Biochemist: How does a nanobody grip a site where hydrophobic strand residues lie among acidic loops and the chain's amino terminus? The target is a DUF1273 domain-containing protein from the Terrabacteria group.

Its sequence is: MGTCTFCGHSRIYGDYENAKQRCFAIVEELIYNNSIDCFLIGDYGSFDAIAAAVCLSLKKKYPHIQVCLVLPYYRPHLDEYDKERYAKFDSVITPGLENTPRRFRILKCNEYMADQADTVIAYVKYDGGAAKTLAYAQRRKKQIINIASERE

The starting nanobody is: QVQLVESGGGLVQAGDSLRLSCAASGLTFDTVVMGWFRQAPGREREFVASIRLNFGATYGTDSVKGRFAISRDNAKNTMYLQMNSLKPEDTAVYYCAAALRGTKFGEYNYWGQGTQVTVSS

Structural biologist: The structures here, and every verdict on whether a mutation strengthens, weakens or maintains binding, are computed rather than measured. Numbering runs sequentially along each chain, without an antibody scheme. The binder's CDR2 lies against the target's strands, while CDR3 gathers around the target's Met1.

Biochemist: What does G102D do in CDR3?

Structural biologist: The binder's Gly102 hydrogen-bonds to the target's Met1, backbone to backbone. The mutant scores below the starting design, which remains the running best. It cannot be placed reliably on the target, so contacts offer no explanation.

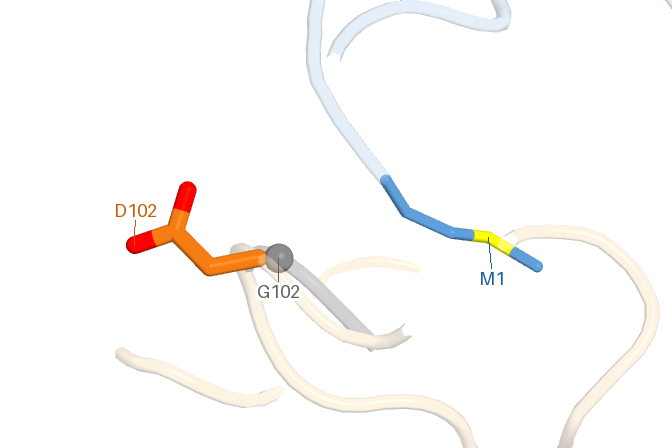
G102D beside the target's Met1, with the old residue gray, the new one orange and target residues blue. Here and below, any dashes link polar atoms that lie close in one sampled model; a bond that most other predictions lack is treated as absent in the text.

Biochemist: And F55L, in CDR2?

Structural biologist: Phe55 rests against the target's Cys38, Leu40, Ile93 and Gln116. Predicted binding is about the same, so phenylalanine stays. Leucine reaches only Leu40 and Gln116, which suggests that a smaller hydrophobic group covers enough of this patch.

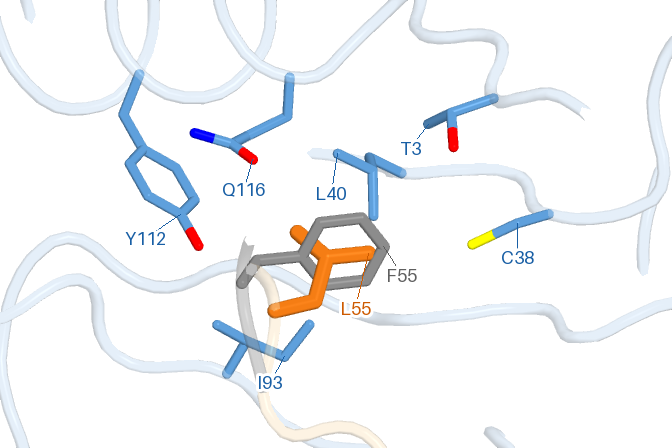
F55L among the target's Cys38, Leu40, Ile93 and Gln116.

Biochemist: What about G106V?

Structural biologist: Gly106, in CDR3, only grazes the target's Met1. Valine is expected to hurt and is dropped. No dependable binding arrangement emerges, so it is only a guess that a branched side chain crowds or reshapes the loop.

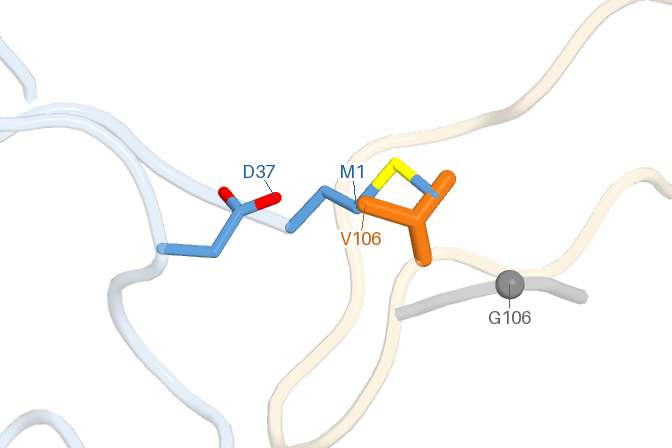
G106V overlaid on the earlier design's pose, near the target's Met1 and Asp37.

Biochemist: How does R101N fare?

Structural biologist: Arg101, also in CDR3, lies against the target's Asp118 and forms a salt bridge with it. The mutant scores level with the running best and is not kept. Asparagine hydrogen-bonds to Asp118, and the binder's Thr58 gains a backbone hydrogen bond to the target's Gln66. These may offset the lost charge pair.

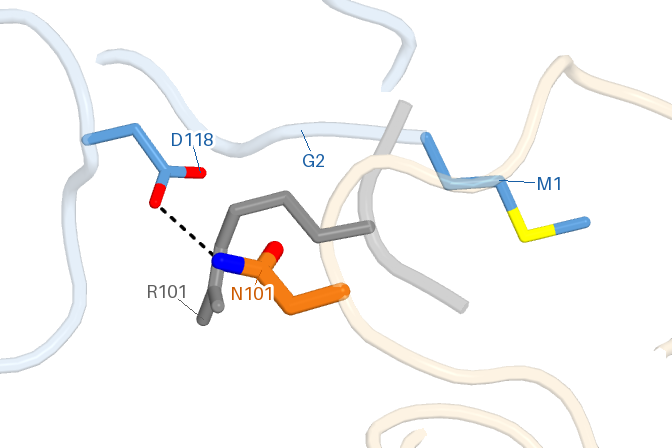
R101N with the target's Met1, Gly2 and Asp118.

Biochemist: And K104N, in the same loop?

Structural biologist: Lys104 makes only glancing contact with the target's Met1 and Asn34. This mutant is predicted to bind better and becomes the running best. Asn104 settles against Asn34, where a short, neutral amide may fit more readily than a long, flexible cation.

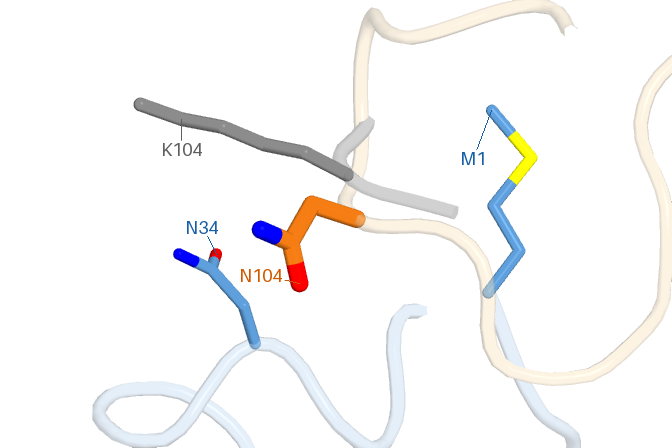
K104N near the target's Met1 and Asn34.

Biochemist: What happens with F55G?

Structural biologist: Phe55 now covers the target's Thr3 as well as Cys38, Leu40, Ile93 and Gln116. Glycine scores far below the running best and is rejected. The mutant's placement is uncertain, but removing the side chain probably leaves bare a hydrophobic patch that leucine can still partly cover.

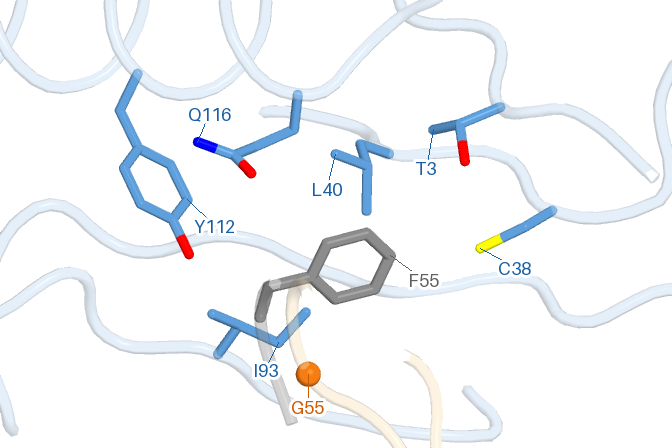
F55G overlaid on the earlier design's pose, facing the target's Cys38, Leu40, Ile93 and Gln116.

Biochemist: What does G102E do?

Structural biologist: It replaces the glycine whose backbone pairs with the target's Met1. The mutant is predicted to bind far worse, so glycine stays. There is no trustworthy complex to inspect. Since both acidic replacements lose ground, the loop may need glycine's size or flexibility, or may not tolerate negative charge here.

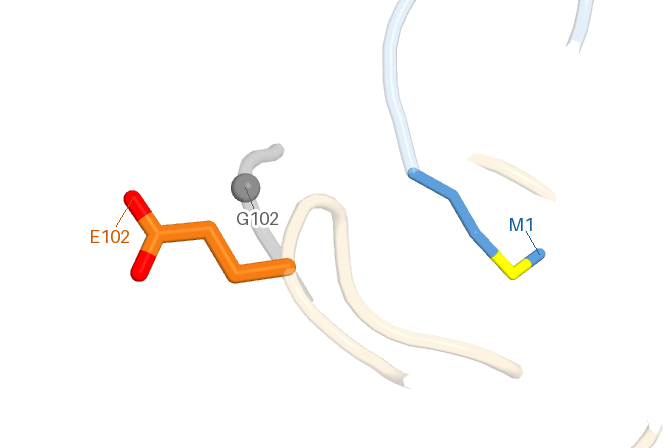
G102E next to the target's Met1.

Biochemist: And F55P together with N104F?

Structural biologist: Phe55 sits on the target's patch around Leu40, and Asn104 against the target's Asn34. The pair is expected to hurt greatly, and neither is kept. The new contacts cannot be read with confidence. Proline may distort CDR2 and phenylalanine may crowd CDR3, but their effects cannot be separated.

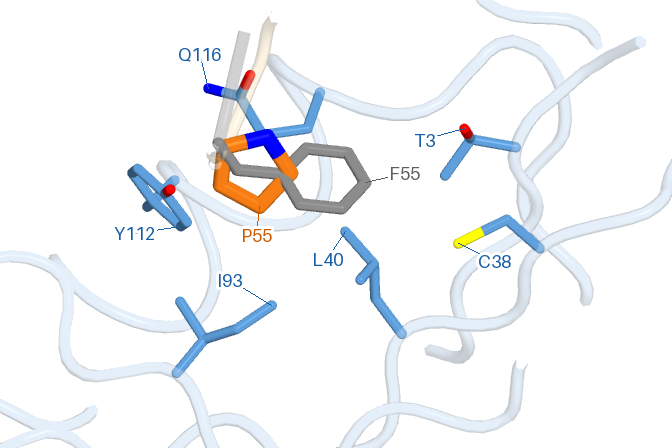
F55P overlaid on the earlier design's pose, with the target's Cys38, Leu40, Ile93 and Gln116.

Biochemist: What about Y59R, in CDR2?

Structural biologist: Tyr59 leans on the target's Gln66. The mutant scores above the running best and takes its place. Arginine keeps that contact, forms a salt bridge with the target's Asp37, and hydrogen-bonds to Gln66 and the backbones of Asp37 and His64. The binder's Arg52 also gains a hydrogen bond to the target's Thr3. A positive group with several donors probably suits this cluster of oxygen atoms.

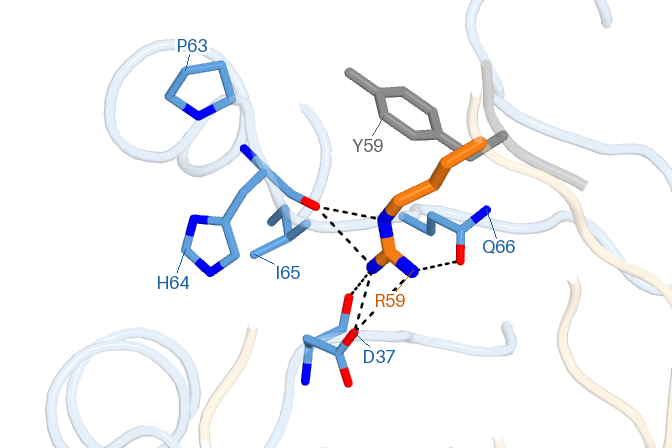
Y59R with the target's Asp37, His64 and Gln66.

Biochemist: How do F55L and A57V fare together?

Structural biologist: Phe55 still covers the target's Leu40 patch, while nearby Ala57 scarcely reaches the target's Gln66, Cys68 and Ser91. The pair is expected to help, and both enter the running best. Leu55 meets the target's Leu40, Tyr112 and Gln116, and Val57 meets its Cys68, Ser91 and Ile93. The two seem to share out the hydrophobic surface. F55L alone is neutral in the starting design, which hints that valine matters, but no mutant isolates A57V.

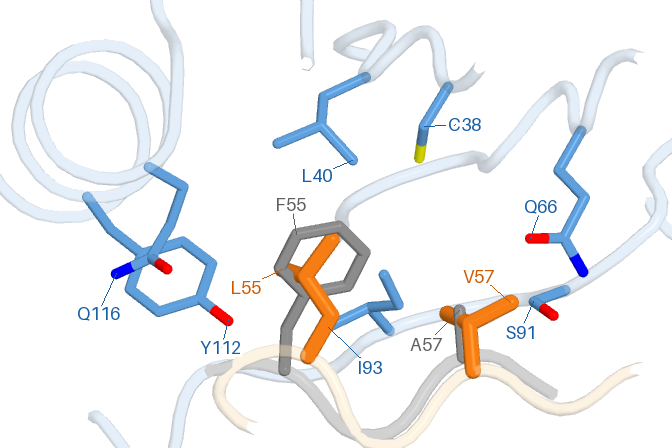
F55L and A57V with the target's Leu40, Ser91, Ile93, Tyr112 and Gln116.

Biochemist: And R52K?

Structural biologist: Arg52, in CDR2, hydrogen-bonds to the target's Thr3, pairs with its Asp37 and touches its Cys38. The lysine mutant is predicted to bind far worse, so arginine stays. The salt bridge and Cys38 contact survive, but the Thr3 bond disappears, and the binder's Ala99 loses touch with the target's Met1. Arginine's flat, branched tip may hold a geometry that charge alone cannot, though these losses hardly explain so large a drop.

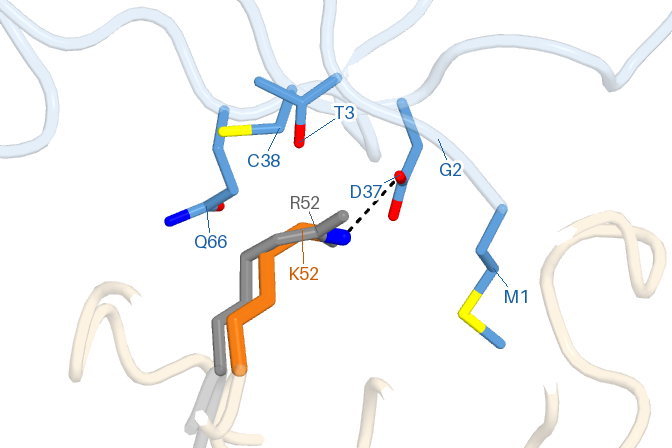
R52K among the target's Met1, Thr3, Asp37 and Cys38.

Biochemist: What does F105A do in CDR3?

Structural biologist: Phe105 lies across the target's Asp37 and His64. Alanine scores below the running best and is set aside. It touches only Asp37, and the binder's Arg52 loses its bond to the target's Thr3. The ring probably both covers His64 and steadies the neighboring polar contacts.

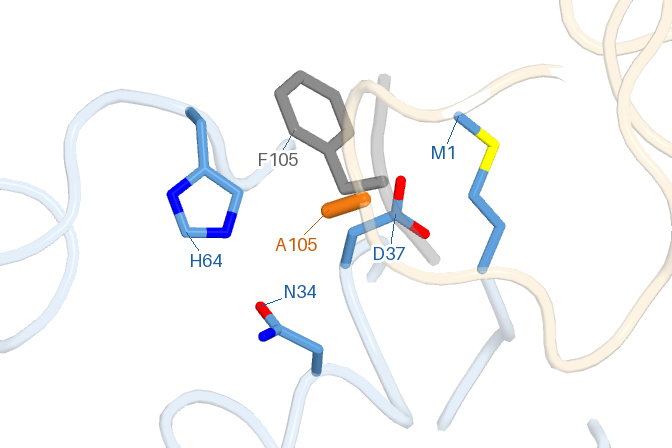
F105A beside the target's Asp37 and His64.

Biochemist: What about Y108F?

Structural biologist: Tyr108, further along CDR3, rests on the target's Met1. The mutation is expected to make little difference, and tyrosine is retained. Phenylalanine has no persistent target contact, so this particular contact with Met1 seems dispensable.

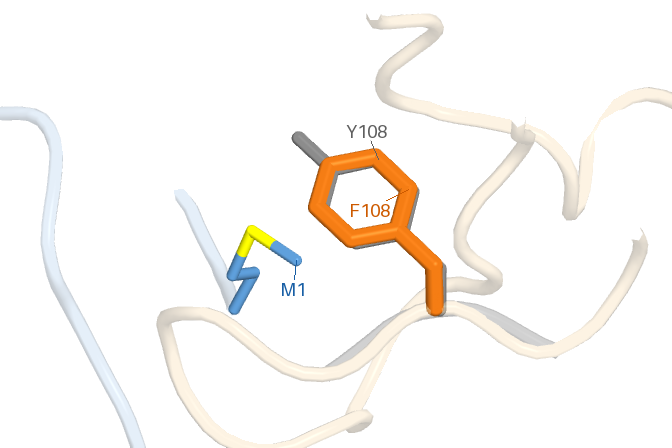
Y108F near the target's Met1.

Biochemist: How does R101K fare?

Structural biologist: Arg101 still forms its salt bridge with the target's Asp118. The mutant scores about the same as the running best and is not adopted. Lysine keeps both the bridge and the packing. Elsewhere, the binder's Arg52 gains a hydrogen bond to the target's Gly2 backbone, and the target's Met1 trades contact with the binder's Ala99 for Phe105. With asparagine also tolerated, a polar partner for Asp118 may be sufficient.

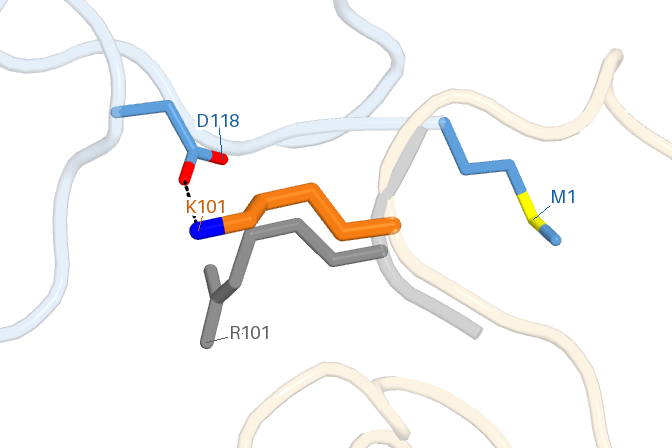
R101K with the target's Met1 and Asp118.

Biochemist: And R59Y?

Structural biologist: Arg59 pairs with the target's Asp37, bonds to its His64 backbone and lies against its Gln66. Restoring tyrosine is expected to hurt, so arginine remains. Tyrosine merely brushes Gln66, and the binder's Thr58 loses its backbone bond to that residue. This supports the inference that this part of the target favors a positively charged donor.

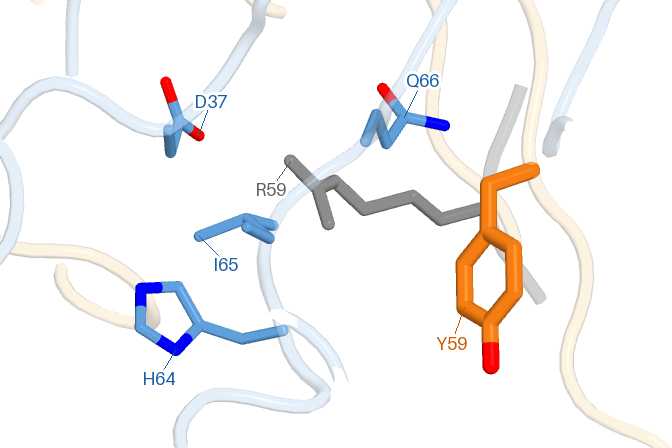
R59Y with the target's Asp37, His64 and Gln66.

Biochemist: Which design is best overall?

Structural biologist: The one carrying F55L, A57V, Y59R and K104N. It is predicted to bind far better than the start, with moderate confidence in the modelled interface.

Its sequence is: QVQLVESGGGLVQAGDSLRLSCAASGLTFDTVVMGWFRQAPGREREFVASIRLNLGVTRGTDSVKGRFAISRDNAKNTMYLQMNSLKPEDTAVYYCAAALRGTNFGEYNYWGQGTQVTVSS

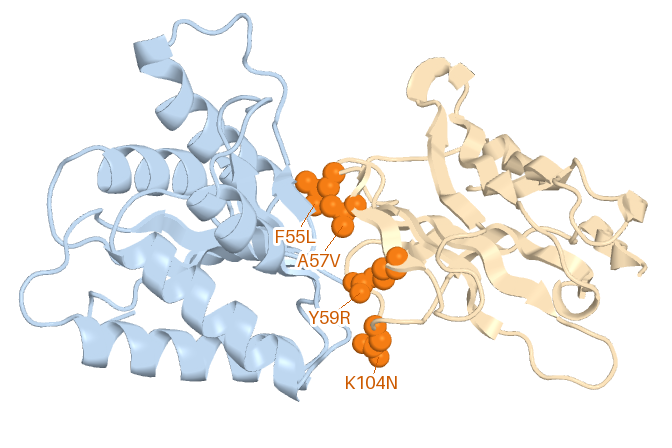
The whole final complex, with the target pale blue, the binder pale orange and side chains that differ from the start as orange spheres.

Biochemist: So what does this target want from a binder?

Structural biologist: The predictions favor arginines at binder positions 52 and 59, pairing with the target's Asp37 and hydrogen-bonding around it. They favor hydrophobic cover for the target's strands, here from Leu55 and Val57, and a large side chain such as Phe105 over the target's His64. In CDR3, the backbones of Gly102 and Thr103 hold the target's Met1, and asparagine is preferred to lysine at 104. Position 101 accepts lysine or asparagine, and 108 accepts phenylalanine. The predictions argue against acidic residues at 102, valine at 106, lysine at 52, tyrosine at 59, and stripping away the bulk at 55 or 105.